Scientist: How does an antibody grip a patch of helices and loops where lysines and an arginine sit among acidic residues and glycines that offer only backbone? The target is the phage tail tape measure protein from Ligilactobacillus saerimneri, possibly just one domain of it.

Target sequence: MDTGLRKVINSLVSAVKNIDNKNSVLGKLGIRKNEIVDANGNLKSLTDITGVLNKYTQDMNRAEKNAVLNALDYFCYLFFGKIL

Starting heavy and light variable domains: VH: EVQLQESGPSLVKPSQTLSLTCSVTGDSITSDYWSWIRKFPGNKLEYMGYINFYGNTYYHPSLKSRISITRDTSKNQHYLQLSSVTTEDTATYYCANGDFDYWGEGTLVTVSA VL: DIVLTQSPATLSVTPGDSVSLSCRASQSVLDDLHWYQQKSHESPRLLIKYASQLESGIPSRFSGSGSGTDFTLSINSVETEDFGMYFCQQSFATPLTFGGGTKLEIK

Colleague: Charges need partners, while exposed backbone calls for hydrogen bonds or a close fit. Every structure here is modelled, and each effect on binding is a computed judgement of that interface, with nothing measured. Numbering runs sequentially along each chain, not by an antibody scheme.

At the start, the heavy chain covers target K22 and the stretch from G27 to G30, with heavy D32 and D99 both pairing with K22. The light chain meets target D20, R32, K33 and N34.

Scientist: What happens with light S28W in CDR-L1 and light F92E in CDR-L3?

Colleague: Predicted affinity decreases sharply. Light S28 only grazes target A39, but F92 lies against target K33 and N34 and forms backbone hydrogen bonds with them. The mutant has no reliable pose, so either the added bulk or the lost ring could be responsible.

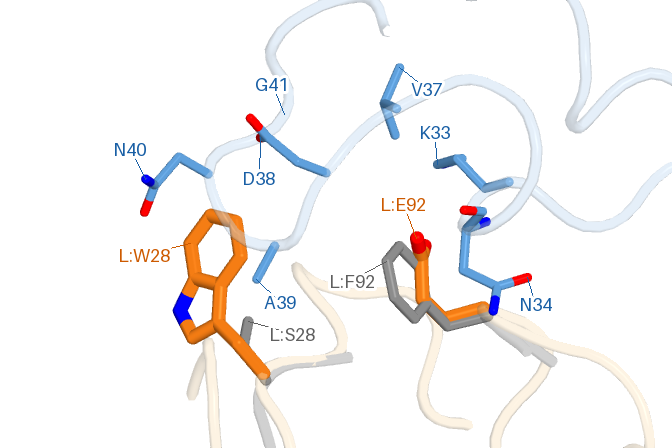
Light S28W and F92E overlaid on the earlier pose near target K33, N34 and A39, with old side chains gray, new ones orange and target residues blue. In every panel, a dashed line is a polar contact in that particular model; the text counts only contacts that most of the models share.

Scientist: And heavy Y50F in CDR-H2 with light S91D in CDR-L3?

Colleague: That mutant ranks lower. Phenylalanine still rests on target G30 but lacks the hydroxyl that bonded to its backbone, and heavy Y54 loses contact with target E64. Light position 91 goes from brushing target R32 to forming a salt bridge with it, which apparently does not cover the costs.

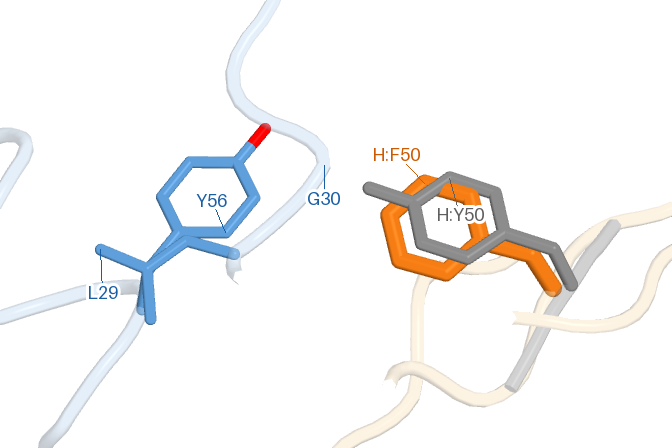
Heavy Y50F beside target L29, G30 and Y56.

Scientist: What about light Y50L in CDR-L2 with light A93L in CDR-L3?

Colleague: They are predicted to impair binding severely. In the starting design, light Y50 leans on target D20 and A93 on target N34. Leucine removes a ring from one and adds bulk to the other, but without a trustworthy pose I cannot divide the blame.

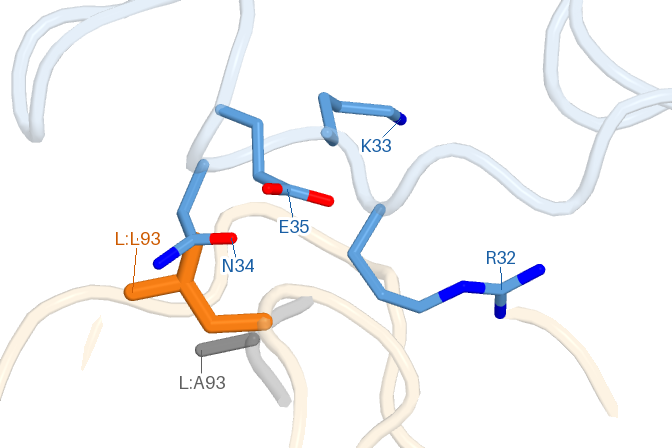
Light A93L overlaid on the earlier pose, near target R32, K33 and N34.

Scientist: Suppose the only change is light A93N.

Colleague: It is predicted to be strongly deleterious. Alanine's methyl fits against target N34, and with asparagine the complex cannot be modelled confidently. I infer that there is little room for a larger side chain, even a polar one.

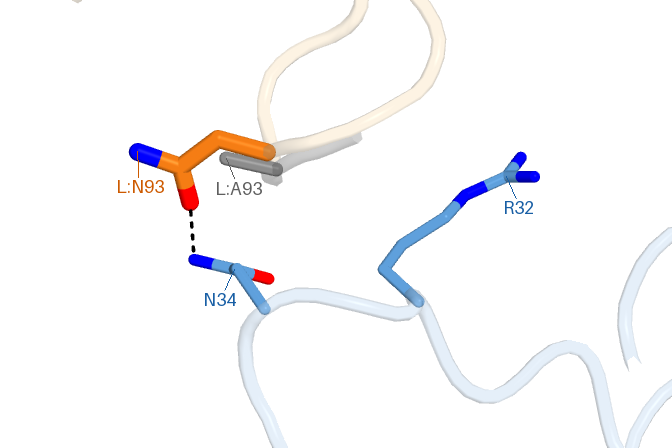
Light A93N with target R32 and N34.

Scientist: How do heavy N52S and F53N fare in CDR-H2?

Colleague: They are expected to hurt. Heavy N52 hydrogen-bonds to the backbone of target L29, and F53 lies against target K22 and K28. Smaller side chains may reach neither, though the mutant's pose is too uncertain to tell.

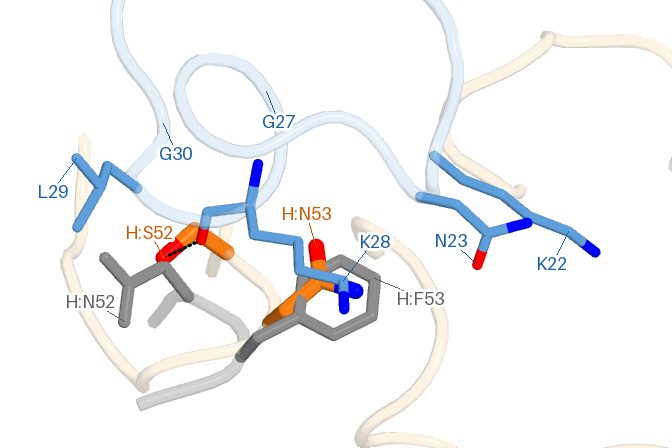
Heavy N52S and F53N near target K22, K28 and L29.

Scientist: And heavy F53W with light Y50S?

Colleague: The mutant ranks far lower and has no dependable pose. Tryptophan might crowd the target lysines that heavy F53 touches, while serine removes the ring beside target D20. Either could account for it.

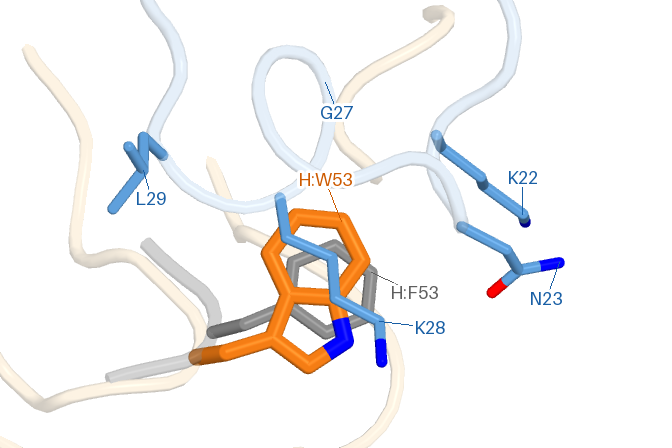
Heavy F53W near target K22 and K28.

Scientist: What do heavy Y33L in CDR-H1 and heavy Y50Q do?

Colleague: Together they are predicted to improve binding, and this mutant becomes the current lead. Both tyrosines bonded to target backbone, Y33 at G27 and G30, and Y50 at G30. Their replacements touch only lightly, and heavy D99 loses its salt bridge to target K22. However, heavy F53 gains a backbone-to-backbone hydrogen bond with target K28, and light T94 bonds to the backbone of target N34. Slimmer side chains may let neighbouring loops settle, though neither change can be credited alone.

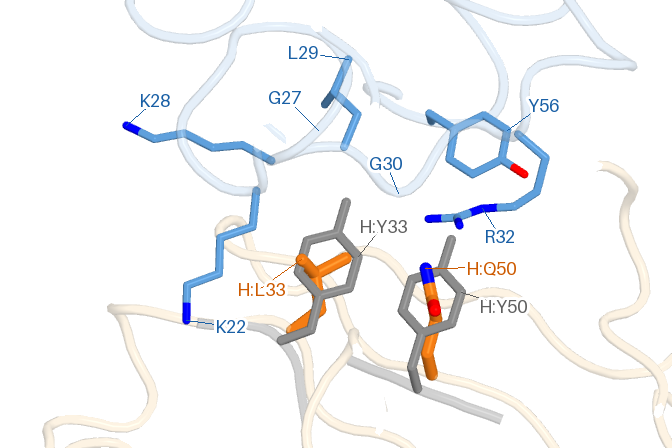
Heavy Y33L and Y50Q around target G27, L29 and G30.

Scientist: On that lead, what about heavy L33F with D99F in CDR-H3?

Colleague: Predicted affinity decreases steeply. Heavy L33 and D99 both just brush target K22, and L33 also skims target G27 to G30. Two rings might overfill that space, but there is no credible pose to confirm it.

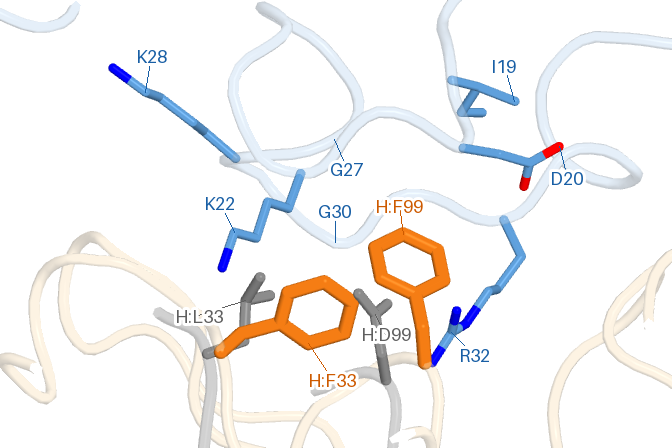
Heavy L33F and D99F near target K22, G27 and G30.

Scientist: And heavy S31G in CDR-H1 with N56P in CDR-H2?

Colleague: That pair is expected to hurt badly. Heavy position 31 merely shifts a faint contact from target K22 to N23. Proline gives up asparagine's hydrogen bond to the backbone of target Y56, and its contact with target D59. Heavy F53 also leaves target K22, and light T94 loses its bond, although light L30 gains target G41. Altered loop shapes could explain such scattered effects.

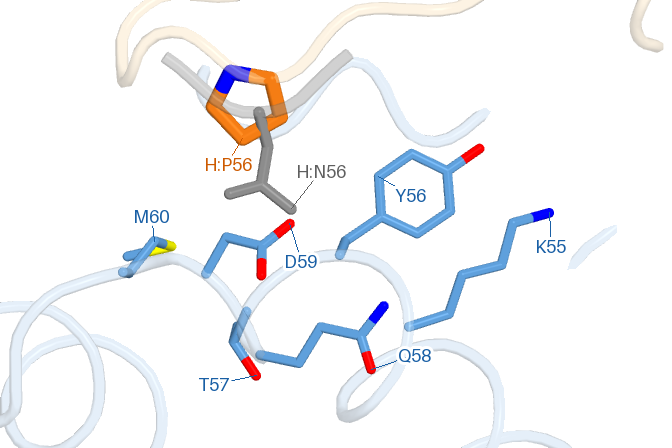
Heavy N56P beside target Y56 and D59.

Scientist: How about heavy F53R and Y54Q?

Colleague: They are predicted to be highly deleterious, and no firm pose emerges. Heavy F53 and Y54 together cover target K22, K28, L29, M60 and E64. Removing both rings probably costs much of that packing, and arginine would bring positive charge toward two lysines.

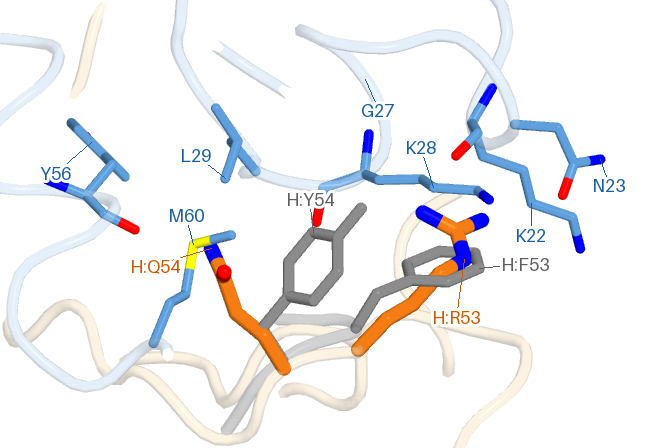
Heavy F53R and Y54Q overlaid on the earlier pose, near target K22, K28, L29 and M60.

Scientist: What comes of heavy N56F with light A93G?

Colleague: They are predicted to be neutral, so the current lead stays. Phenylalanine trades the hydrogen bond to target Y56 for packing against it and K55, while glycine loosens the contact with target N34. Light S91 gains a backbone hydrogen bond to target R32, light F92 reaches target V37, and heavy Y54 loses target E64. Gains and losses seem to cancel.

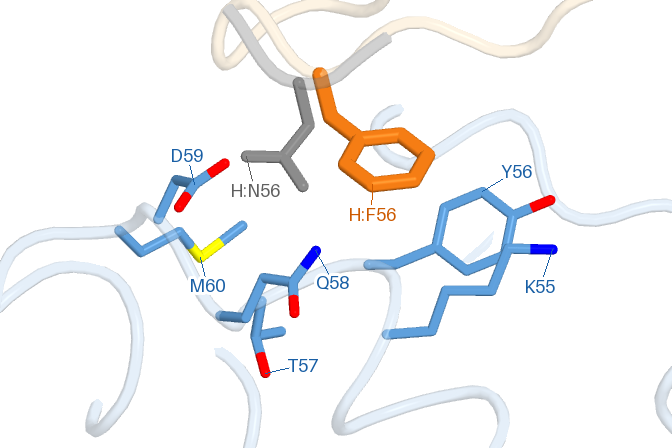
Heavy N56F near target K55, Y56 and D59.

Scientist: And heavy F53W with light F92L?

Colleague: This mutant ranks much lower, with no convincing pose. It alters two phenylalanines that combine packing with backbone hydrogen bonds, heavy F53 at target K28 and light F92 at target K33 and N34. Their shape may matter, though the effects cannot be separated.

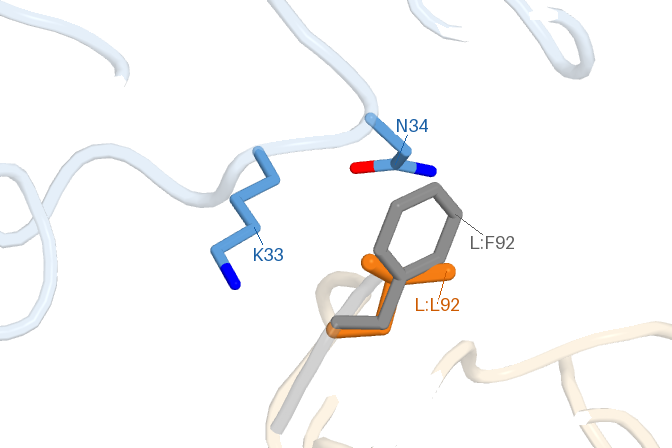
Light F92L beside target K33 and N34.

Scientist: What does light Y50F do alone?

Colleague: Predicted affinity is essentially unchanged, and the change is not kept. Either ring sits against target D20, so the hydroxyl looks dispensable.

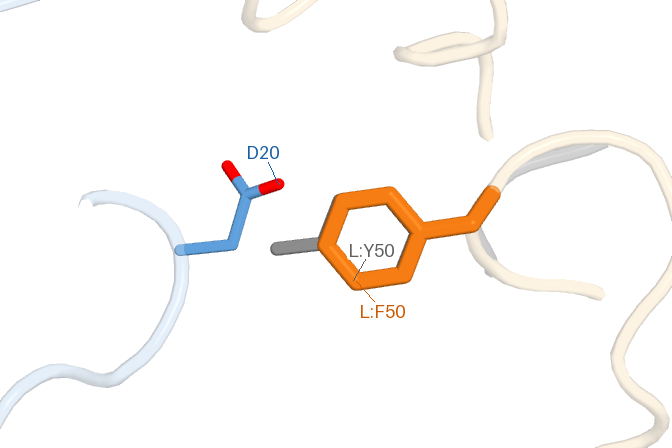
Light Y50F with target D20.

Scientist: And light L30D with D32N, both in CDR-L1?

Colleague: The mutant ranks about level with the current lead, which stays. Light position 30 barely reaches target K33 either way. Asparagine gives up light D32's salt bridge to K33 but also removes its repulsion with target D20, plausibly an even trade. Meanwhile, light D31 comes near D20, and heavy N56 loses its hydrogen bond.

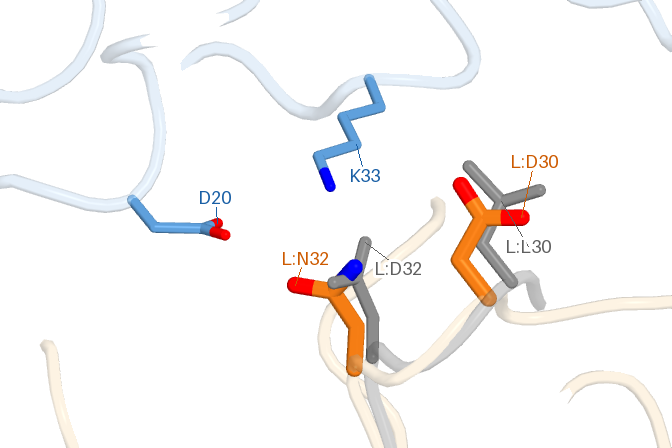
Light L30D and D32N near target D20 and K33.

Scientist: What about heavy L33V?

Colleague: It is predicted to impair binding greatly. Leucine's light touches on target K22 and G27 to G30 hardly explain that, and the mutant has no reliable pose. Valine is shorter than both leucine and the original tyrosine and branches nearer the backbone, so reach or loop shape may matter.

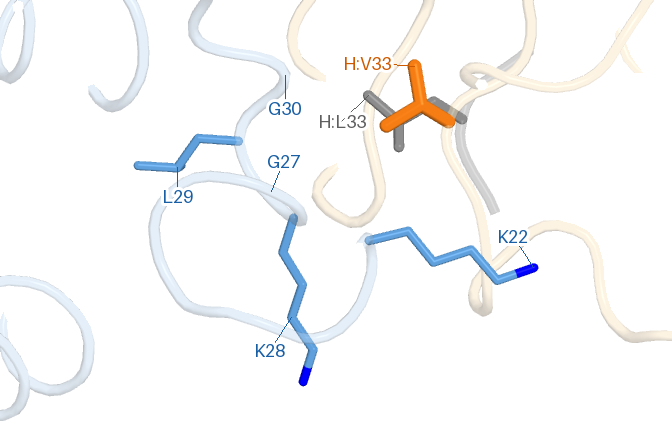
Heavy L33V near target K22 and G27 to G30.

Scientist: How do heavy N56R and light Y50H fare?

Colleague: They are predicted to be beneficial, and both enter the current lead. The contacts do not show why. Arginine gives up the bond to target Y56 and only grazes target D59, while histidine rests on target D20 as tyrosine did. Light D32 stops packing against target K33, and light T94 loses its bond to target N34. A better charge match with the target's two aspartates is possible.

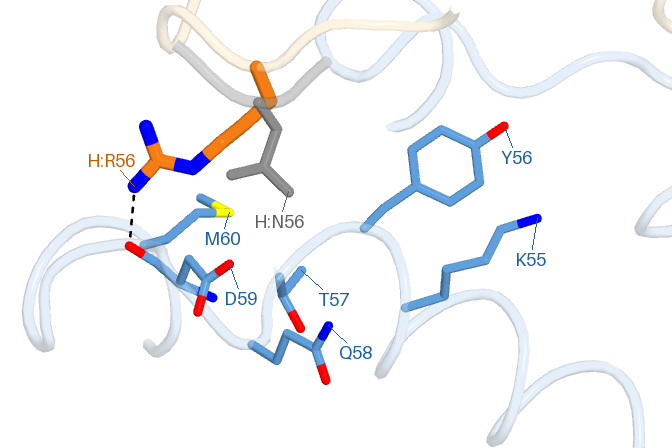
Heavy N56R near target K55, Y56 and D59.

Scientist: And light T94D in CDR-L3?

Colleague: Predicted affinity increases, making this the current lead. Threonine only skims target R32 and N34, whereas aspartate packs against R32 and forms a salt bridge. Heavy framework Y47 also gains a hydrogen bond to R32, and light D31 pairs with target K33. The carboxylate probably helps hold the arginine between the two chains.

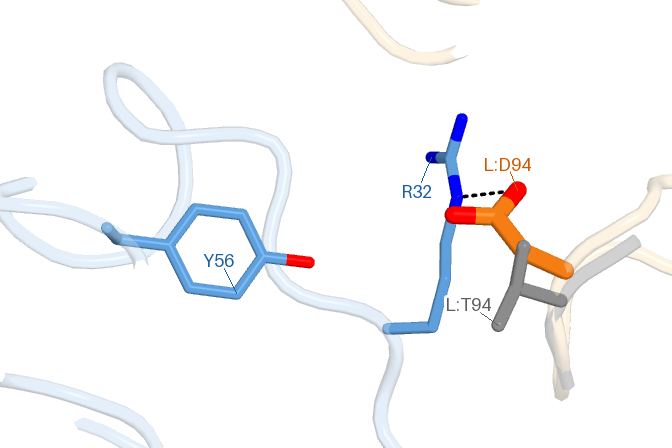
Light T94D with target R32 and Y56.

Scientist: What happens with light L30Y?

Colleague: It is expected neither to help nor to hurt, and is not carried forward. Leucine skims the target loop from V37 to G41, while tyrosine bonds to the backbone of D38, A39 and G41. Light D31 loses its salt bridge to target K33, perhaps offsetting that gain.

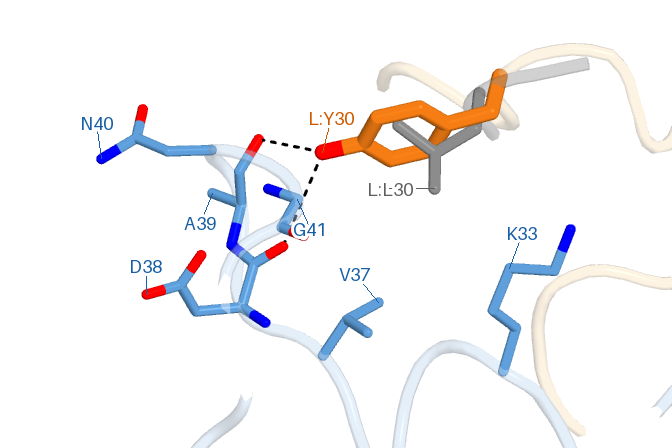
Light L30Y beside target D38, A39 and G41.

Scientist: Which design is best overall?

Colleague: The one carrying heavy Y33L, Y50Q and N56R with light Y50H and T94D. It ranks far higher than the start, and its interface is predicted with confidence.

Final sequences: VH: EVQLQESGPSLVKPSQTLSLTCSVTGDSITSDLWSWIRKFPGNKLEYMGQINFYGRTYYHPSLKSRISITRDTSKNQHYLQLSSVTTEDTATYYCANGDFDYWGEGTLVTVSA VL: DIVLTQSPATLSVTPGDSVSLSCRASQSVLDDLHWYQQKSHESPRLLIKHASQLESGIPSRFSGSGSGTDFTLSINSVETEDFGMYFCQQSFADPLTFGGGTKLEIK

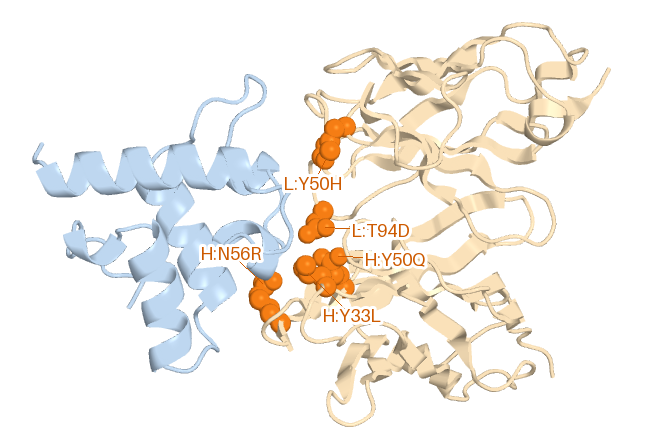
The final complex, with the target pale blue, the binder pale orange and side chains that differ from the start as orange spheres.

Scientist: So what does this target want from a binder?

Colleague: The predictions favor well-placed acids facing its basic residues: heavy D32 at target K22, light D31 and D32 at target K33, and light D94 at target R32. That arginine also bonds to heavy Y47 and Q50 and rests on light L96.

They favor keeping the rings of heavy F53 and Y54 around target K28 and L29, and light F92 at target K33 and N34, although these were only changed in pairs. Heavy N52 and R56 bond to the backbone of target L29 and K55, respectively. Leucine suits heavy position 33 alongside Q50, a ring suits light position 50 beside target D20, and light position 93 appears to need a small residue.

They argue against enlarging light A93, putting valine at heavy position 33, or combining glycine at heavy 31 with proline at heavy 56. They also warn against judging a change by one new bond, since contacts elsewhere can be lost as it forms.